Biochemist: Which surface of the target does this nanobody cover? The target is a DUF488 domain-containing protein from Enterobacterales.

Target sequence: MKTSCFSLYKGDGRISIARYAPRNTPAGYRIYNKLAPGSWFNSVSEAKYNELFRNEILAPLDPRRTWDELHAMTGGYEPVLLCWEKPGEFCHRHLVASWFEQELGVTVSEYDPKATPQQALF

Starting nanobody: QVQLVESGGGLVRTGGSLRLSCAASGSLSSIYSMKWYRQAPGLQREWIATIGNLGGTFYASSVEGRFTGSRENEETVYLYLNNLEPEDTAVYYCEVLDPLEGEEYWGQGTQVTVSS

Predicted starting complex, target first:
């Protein structure tokens, strides 16, 4: 499982975890709203965001079930969790990655654009 | 369509302060957040701050504690630059993302020059 953003990753296995998914993204992504931030997402700063995301979004979820649901949604492709923020920007996708790593002992890494020529787009 | 205008750049001495502003025009009802970037000569554009449309703020570690973002209203954000160093010399850009249309809008930038 990997993380990326809508503007960078265009391949298979795309799952949106954004609160609002793009209307003009190419077909073939799925939506997983259970990992989207709450209504507070644009009104709080980082410390409060991390607290609310952990307590309201992650704490009610079973990590193994969530992992299995995400893999089932992609029909055999490696899931790539997407939100809007570019690499290096603050995004809840990194909280989800850390949660899977801590709870399941798996690796969830940010997609490396250097592996694909198309990644030099931005 | 959204148009962005940055202002407030200039020449300041080391340890000085500036306030940058970014004013957006056009349809703002779909605006998700306003972001600040900077680009020093010969370097890649660097993200420095995000101001959510309801006032949430996020900072790059390189500027946290020195720079403060705030929202004046639905159309205008500020970036307060404090304790400026020569390394903060760059063109500062604002960006707006419209998540419903999937469109990114950029300003033309405002120059900040920090003298020793």
């Amino acid at each position: 499982m990997k993380t990326s953003c809508f503007s960078l990753y265009k391949g298979d296995g795309r799952i949106s975890i954004a609160r609002y998914a793009p209307r003009n993204t190419p077909a073939g992504y799925r939506i997983y709203n259970k990992l989207a931030p709450g209504s507070w997402f644009n009104s709080v700063s980082e410390a409060k965001y991390n607290e609310l995301f952990r307590n309201e979004i992650l704490a009610p979820l079973d990590p193994r079930r969530t992992w299995d649901e995400l893999h089932a949604m992609t029909g055999g492709y490696e899931p790539v969790l997407l939100c809007w923020e570019k690499p290096g920007e603050f995004c809840h996708r990194h909280l989800v990655a850390s949660w899977f790593e801590q709870e399941l002992g798996v690796t969830v890494s940010e997609y490396d654009p250097k592996a694909t020529p198309q990644q030099a787009l931005f | 369509q959204v148009q962005l205008v940055e202002s407030g750049g200039g020449l300041v001495r080391t340890g000085g302060s500036l306030r940058l502003s970014c004013a957006a025009s056009g349809s703002l009802s779909s605006i998700y957040s306003m972001k600040w970037y900077r680009q020093a000569p010969g370097l890649q554009r660097e993200w420095i701050a995000t101001i959510g449309n309801l006032g949430g703020t996020f900072y790059a570690s390189s500027v946290e504690g020195r720079f403060t973002g705030s929202r004046e209203n639905e159309e205008t954000v500020y970036l307060y630059l404090n304790n400026l160093e020569p390394e903060d010399t760059a063109v500062y850009y604002c960006e707006v993302l419209d998540p419903l249309e999937g469109e990114e809008y950029w300003g033309q930038g405002t120059q900040v020059t920090v003298s020793s």

Structural biologist: Mostly loops. Its CDR2 lies along the target's Asn42 to Ser45 and reaches the helical Glu46 and Tyr49. CDR3 meets the target's Arg23, Asn24, Trp84 and Lys86, while CDR1 and the framework meet Glu89. Numbering is sequential along each chain, not an antibody scheme. All structures and outcomes here are computed rather than measured.

Biochemist: Each trial mutates the best design so far, the template. What does F58W do?

Structural biologist: It is predicted to be deleterious. The binder's Phe58, in CDR2, rests against the target's Ser45, Glu46, Tyr49 and Phe90. With tryptophan, no reliable binding pose emerges, perhaps because the larger ring does not fit.

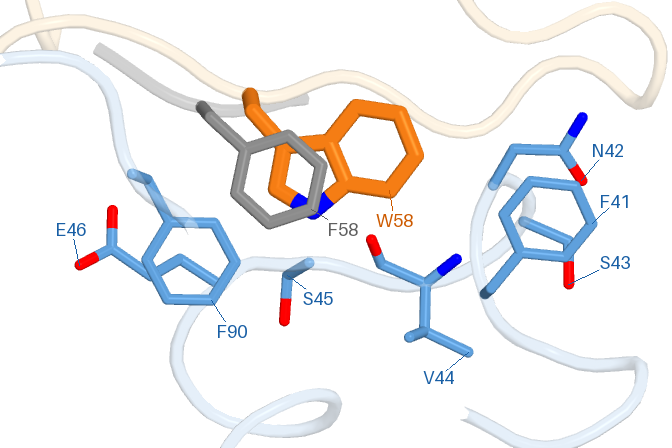
F58W, with the old side chain gray, the new one orange and target residues, including Ser45, Glu46 and Phe90, blue. Dashes in these pictures mark polar contacts in a single prediction; the discussion ignores those that don't recur across predictions.

Biochemist: And S33V, in CDR1?

Structural biologist: It underperforms in silico. The binder's Ser33 has no consistent target contact, yet valine leaves the complex uncertain. The contacts do not explain why.

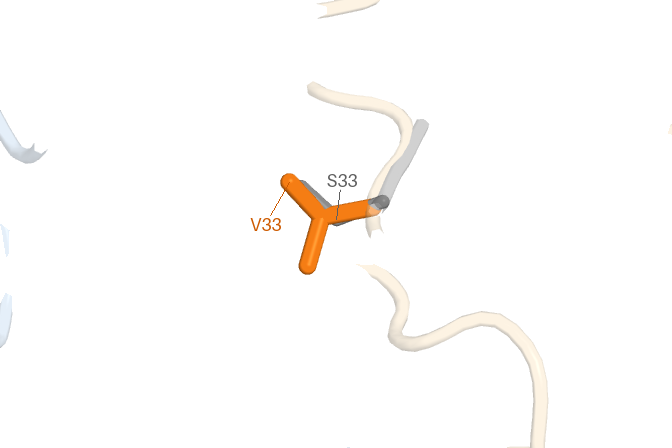
S33V, with no target residue close enough to be drawn.

Biochemist: How does F58H compare?

Structural biologist: It is a poorer predicted binder, with no dependable pose. Histidine is smaller and more polar than phenylalanine. Taken with tryptophan, this suggests that the site beside the target's Tyr49 and Phe90 prefers a nonpolar ring of phenylalanine's size.

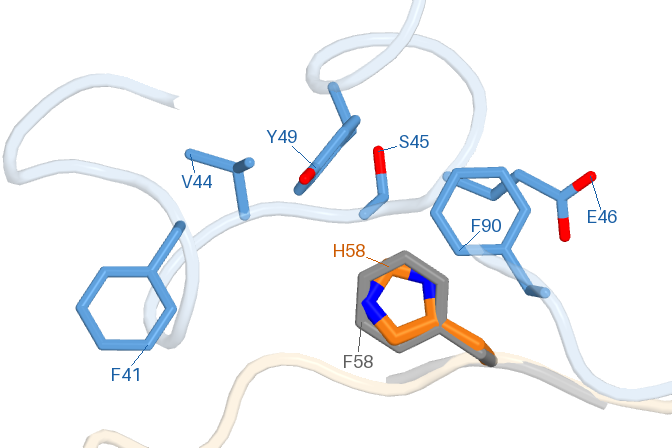
F58H near the target's Glu46, Tyr49 and Phe90.

Biochemist: What about T57D, next door?

Structural biologist: Predicted affinity decreases. The binder's Thr57 hydrogen-bonds to the target's Ser45 through both backbone and side chain. Aspartate gives no trustworthy model, possibly because its carboxylate cannot stand in for the hydroxyl.

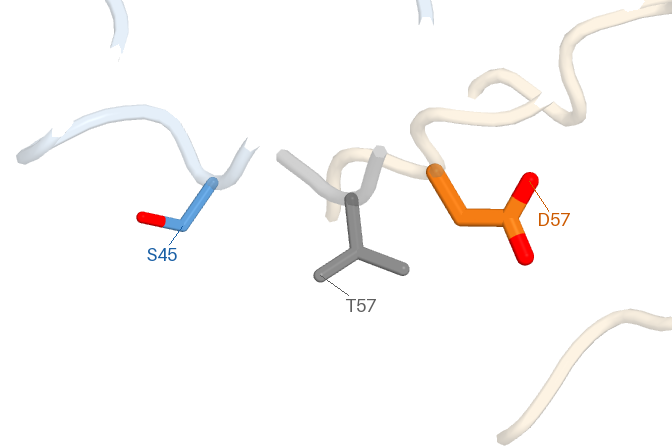
T57D beside the target's Ser45.

Biochemist: What happens with L100V, in CDR3?

Structural biologist: The mutation underperforms in silico. The binder's Leu100 only grazes the target's Arg23, which hardly explains why valine leaves the pose unresolved.

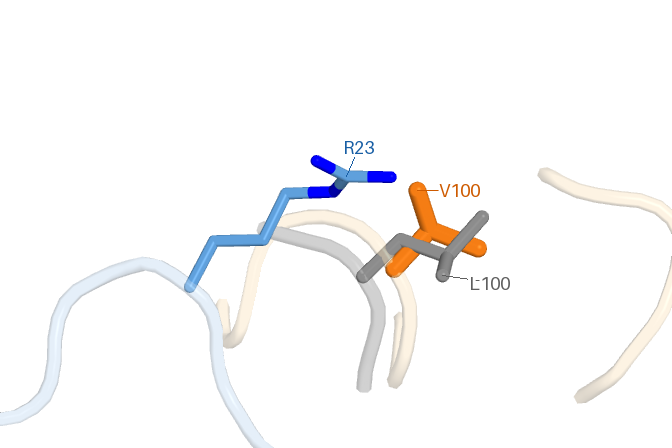
L100V beside the target's Arg23.

Biochemist: And K35Y?

Structural biologist: It is predicted to be deleterious. The binder's Lys35, in CDR1, forms a salt bridge with the target's Glu89, though it also lies near the like-charged Lys86. Tyrosine yields no convincing complex, so the attraction probably matters more than the repulsion.

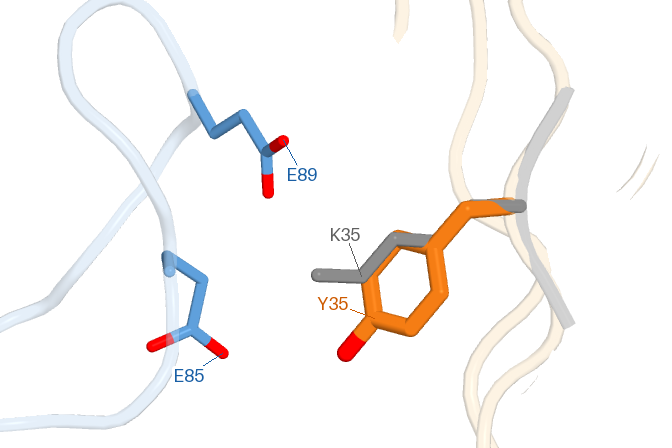
K35Y laid onto the template's pose, with the target's Glu85 and Glu89.

Biochemist: Where does G102K leave things?

Structural biologist: With a poorer predicted binder. The binder's Gly102, in CDR3, brushes the target's Asn24 and Trp84. The lysine variant cannot be placed reliably; the loop may need glycine's small size or flexibility.

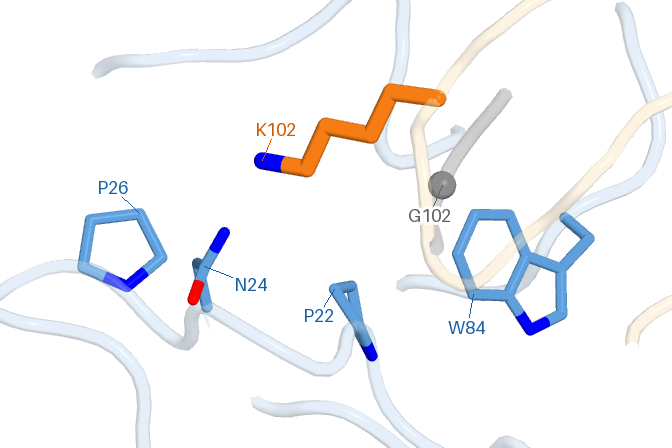
G102K near the target's Pro22, Asn24 and Trp84.

Biochemist: How does L97W fare?

Structural biologist: The modelled interface deteriorates. The binder's Leu97, in CDR3, makes hydrophobic contact with the target's Trp84. Tryptophan is also hydrophobic, but no credible pose results, perhaps for lack of room.

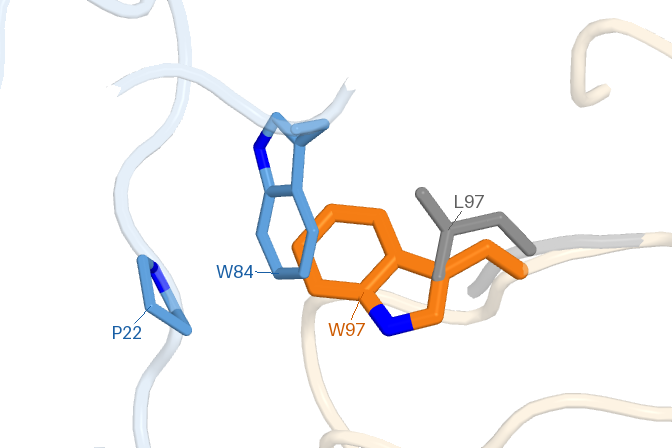
L97W laid onto the template's pose, with the target's Pro22 and Trp84.

Biochemist: And G55R, in CDR2?

Structural biologist: Predicted affinity decreases. The binder's Gly55 lightly touches the target's Asn42 and Ser43. Arginine leaves the binding mode uncertain, and this turn may not accommodate a side chain there.

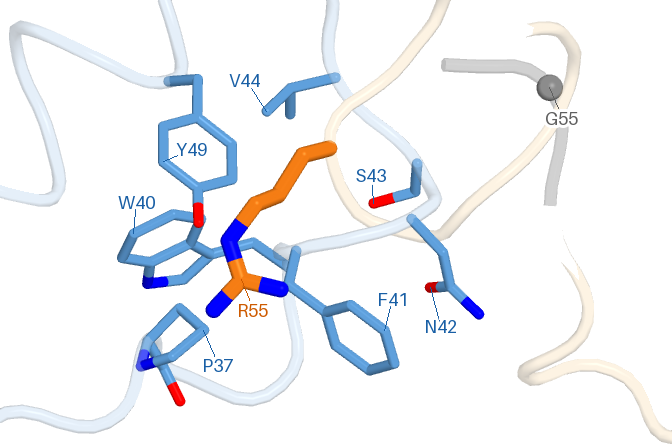
G55R laid onto the template's pose, with target residues including Phe41, Asn42 and Ser43.

Biochemist: What does L54G do?

Structural biologist: It outperforms the template by a wide margin in silico. The binder's Leu54 lies against the target's Asn42 and Ser43 and shares a backbone hydrogen bond with Asn42. Glycine gives up the packing but keeps that bond. Elsewhere, the binder's Tyr32 settles against the target's Tyr20, while its Asn53 loses a hydrogen bond to Asn42. A more flexible CDR2 may let the binder seat better. L54G joins the template.

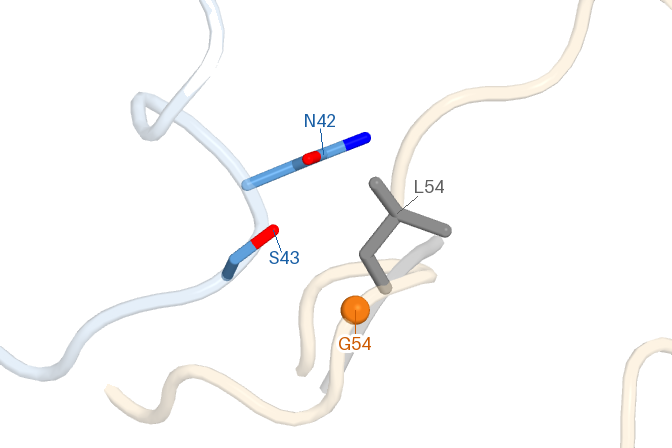
L54G beside the target's Asn42 and Ser43.

Biochemist: And P99Y, in CDR3?

Structural biologist: Predicted affinity increases greatly. The binder's Pro99 touches only the target's Trp84, whereas tyrosine spans Tyr20, Phe41 and Trp84, plausibly because a broad ring suits this aromatic cluster. CDR1 adjusts too: the binder's Ile31 replaces its Tyr32 against Tyr20 and Phe41, and Tyr32 gains a backbone hydrogen bond to the target's Asn42. The template now carries L54G/P99Y.

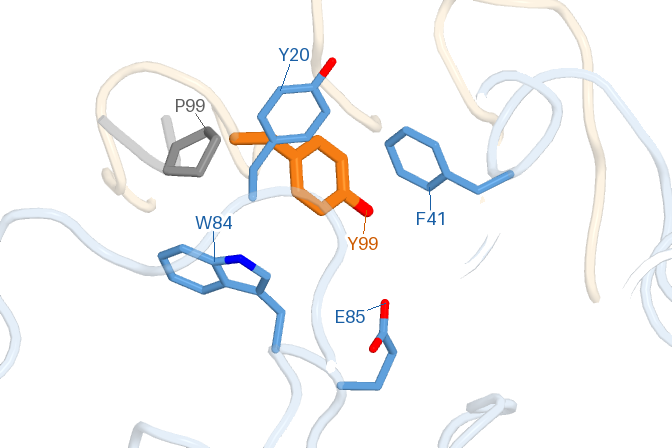
P99Y among the target's Tyr20, Phe41 and Trp84.

Biochemist: What about S33G?

Structural biologist: The modelled interface deteriorates sharply. The binder's Ser33 now just reaches the target's Asn42, and glycine makes no lasting contact. The binder's Ile31 leaves the target's Tyr20 and Phe41, although Tyr32 returns to Phe41. Asn53, whose bond to Asn42 is back in this template, loses it again. Since valine also underperforms, serine may help shape CDR1.

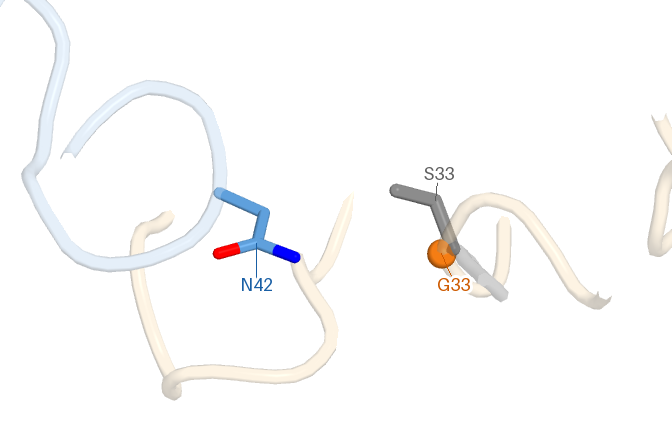
S33G near the target's Asn42.

Biochemist: How does Y99I do?

Structural biologist: It is a poorer predicted binder. Isoleucine still reaches the target's Tyr20, Phe41 and Trp84, but the binder's Tyr32 loses its backbone bond to Asn42. Touching the same residues is apparently not enough; tyrosine's flat ring may fill the site better.

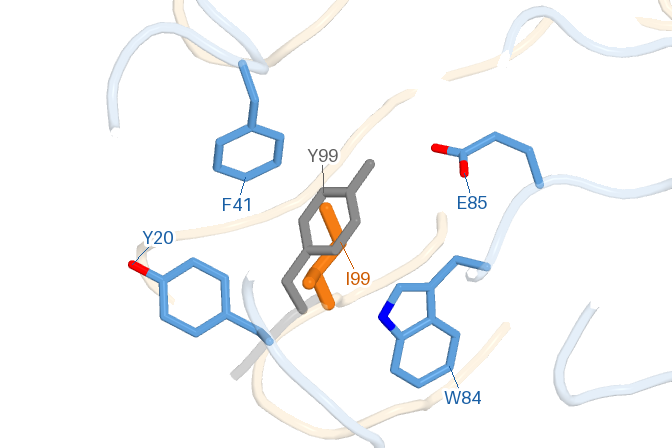
Y99I among the target's Tyr20, Phe41 and Trp84.

Biochemist: And G56N, in CDR2?

Structural biologist: It is predicted to be deleterious. The binder's Gly56 pairs backbone to backbone with the target's Asn42. Asparagine instead leans on Ser43 and Val44 and hydrogen-bonds to the Val44 backbone. Despite gains elsewhere, including a backbone bond from the binder's Asn53 to Asn42, Thr57 loses its side-chain bond to the target's Ser45, and Phe58 leaves Tyr49.

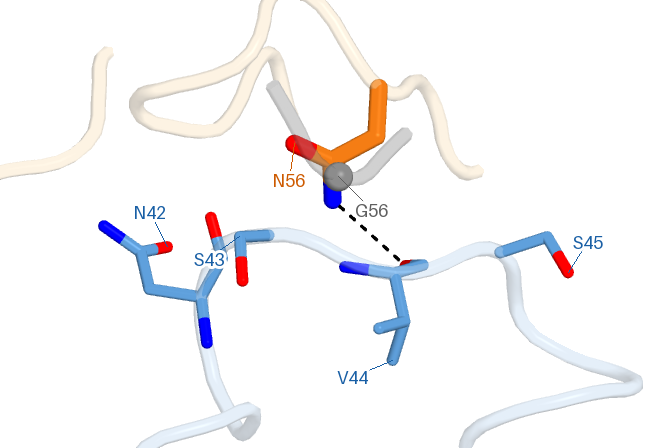
G56N along the target's Asn42 to Ser45.

Biochemist: What does G56E give?

Structural biologist: A much poorer predicted binder. Glutamate lies against the target's Ser43 and Val44 without the Asn42 bond, and the binder's Thr57 and Phe58 suffer the same losses. New CDR3 contacts with the target's Arg23 do not appear to compensate.

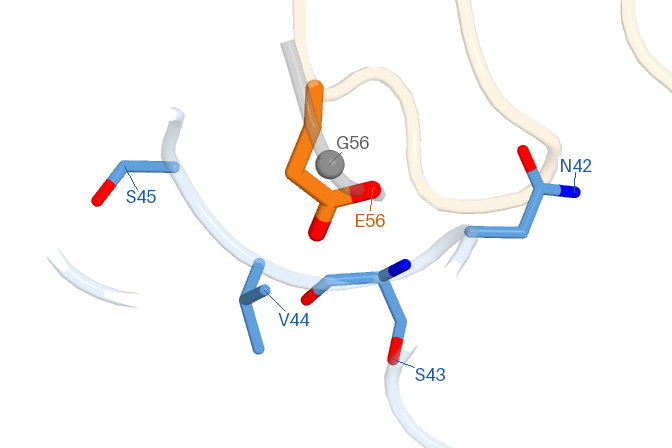
G56E along the target's Asn42 to Ser45.

Biochemist: And G55S?

Structural biologist: That underperforms in silico. In this template, the binder's Gly55 has a backbone bond to the target's Asn42. Serine bonds to the Ser45 backbone instead and touches Val44. The binder's Gly56 loses its Asn42 bond, Thr57 loses its side-chain bond to Ser45, and Asn53 switches to backbone pairing with Asn42. As with arginine, a side chain seems to disturb the turn.

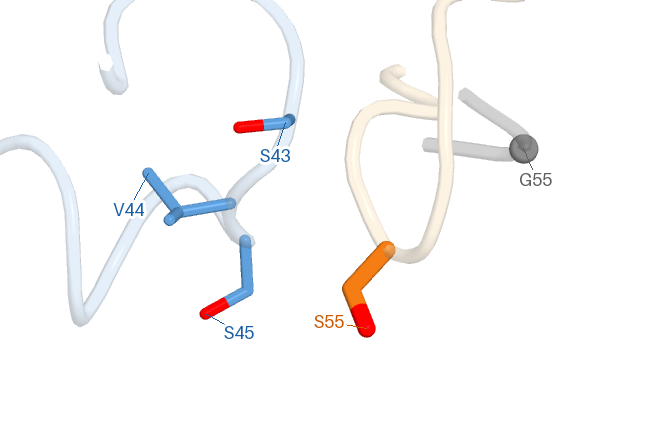
G55S with the target's Ser43, Val44 and Ser45, the old binder laid onto the new pose.

Biochemist: What is the result for G56D?

Structural biologist: Predicted affinity decreases steeply. Aspartate trades the bond to the target's Asn42 for contact with Val44. Again CDR3 gains bonds to the target's Arg23, while the binder's Thr57 and Phe58 lose the same contacts with Ser45 and Tyr49.

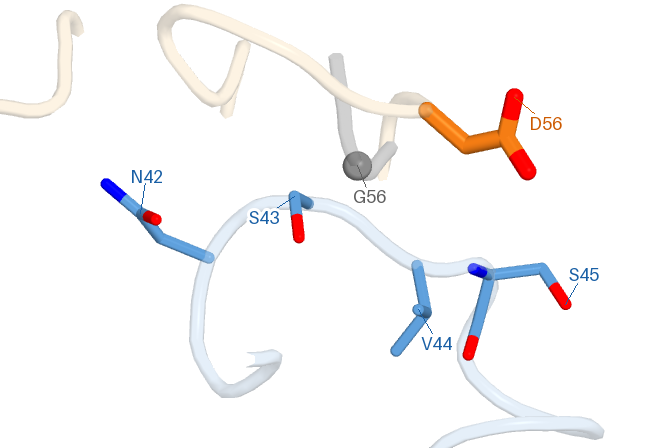
G56D along the target's Asn42 to Ser45.

Biochemist: And G56Q?

Structural biologist: It is predicted to be strongly deleterious. Glutamine touches the target's Ser43 through Ser45 and hydrogen-bonds to the Ser43 backbone, but the Asn42 bond goes, and the losses at the binder's Thr57 and Phe58 recur. Glutamine is neutral, so charge alone cannot explain the pattern. More likely, each side chain tried here displaces CDR2.

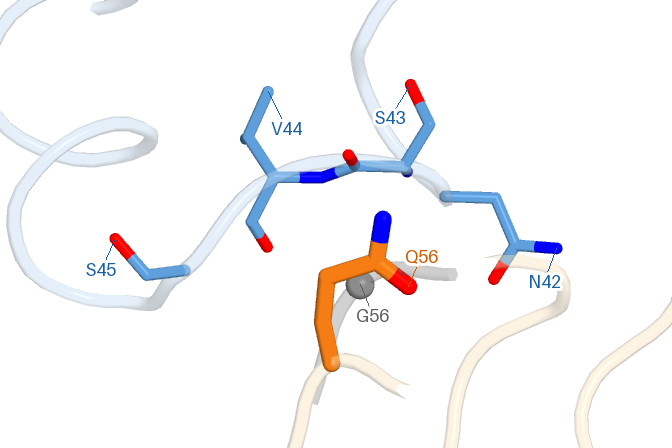
G56Q along the target's Asn42 to Ser45.

Biochemist: How about K35N?

Structural biologist: It underperforms heavily in silico, with no reliable pose. Short, neutral asparagine cannot reproduce the salt bridge from the binder's Lys35 to the target's Glu89. Neither can tyrosine, which points to a need for positive charge.

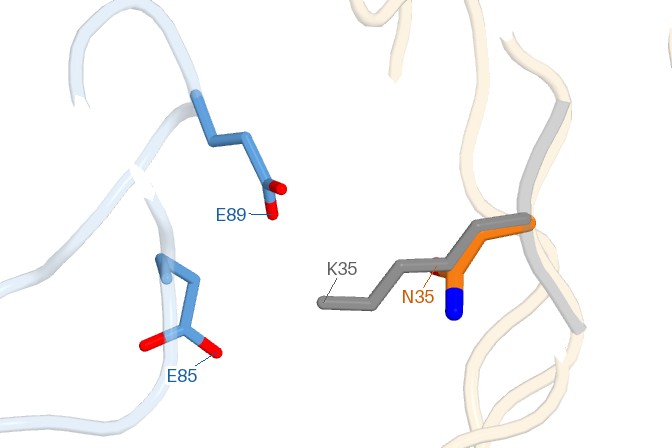
K35N laid onto the template's pose, with the target's Glu85 and Glu89.

Biochemist: Which design comes out best overall?

Structural biologist: L54G/P99Y, a far better predicted binder than the start, with a confidently modelled interface.

Its sequence: QVQLVESGGGLVRTGGSLRLSCAASGSLSSIYSMKWYRQAPGLQREWIATIGNGGGTFYASSVEGRFTGSRENEETVYLYLNNLEPEDTAVYYCEVLDYLEGEEYWGQGTQVTVSS

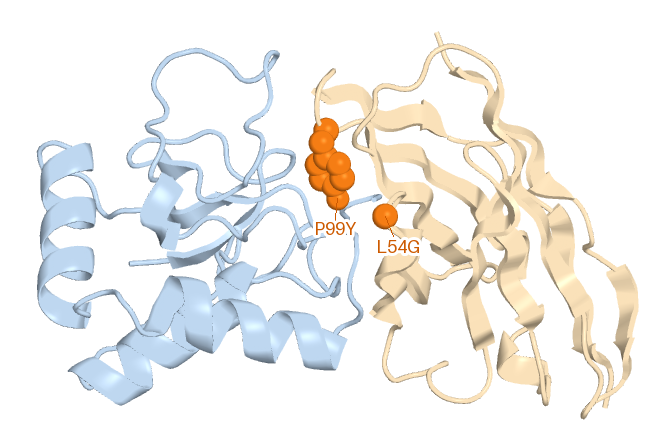
The final complex, target pale blue and binder pale orange, with side chains that differ from the start as orange spheres.

Biochemist: So what does this target want from a binder?

Structural biologist: The predictions favor glycines at binder positions 54 to 56, whose backbone hydrogen-bonds to the target's Asn42. Next come Thr57, bonded to the target's Ser45, and Phe58, against its Tyr49 and Phe90. The target's aromatic cluster of Tyr20, Phe41 and Trp84 prefers tyrosine at binder position 99 to proline or isoleucine, flanked by the binder's hydrophobic Ile31, Leu97 and Leu100. Charges are matched: the binder's Lys35 pairs with the target's Glu89, and its Glu95 and Glu104, though never varied, pair with Lys86.

The models argue against side chains at binder positions 55 and 56, tryptophan at 58 or 97, histidine at 58, aspartate at 57 and losing the charge at 35. They also favor keeping Ser33, Leu100 and Gly102, where the substitutions tried underperform even though the original contacts are slight.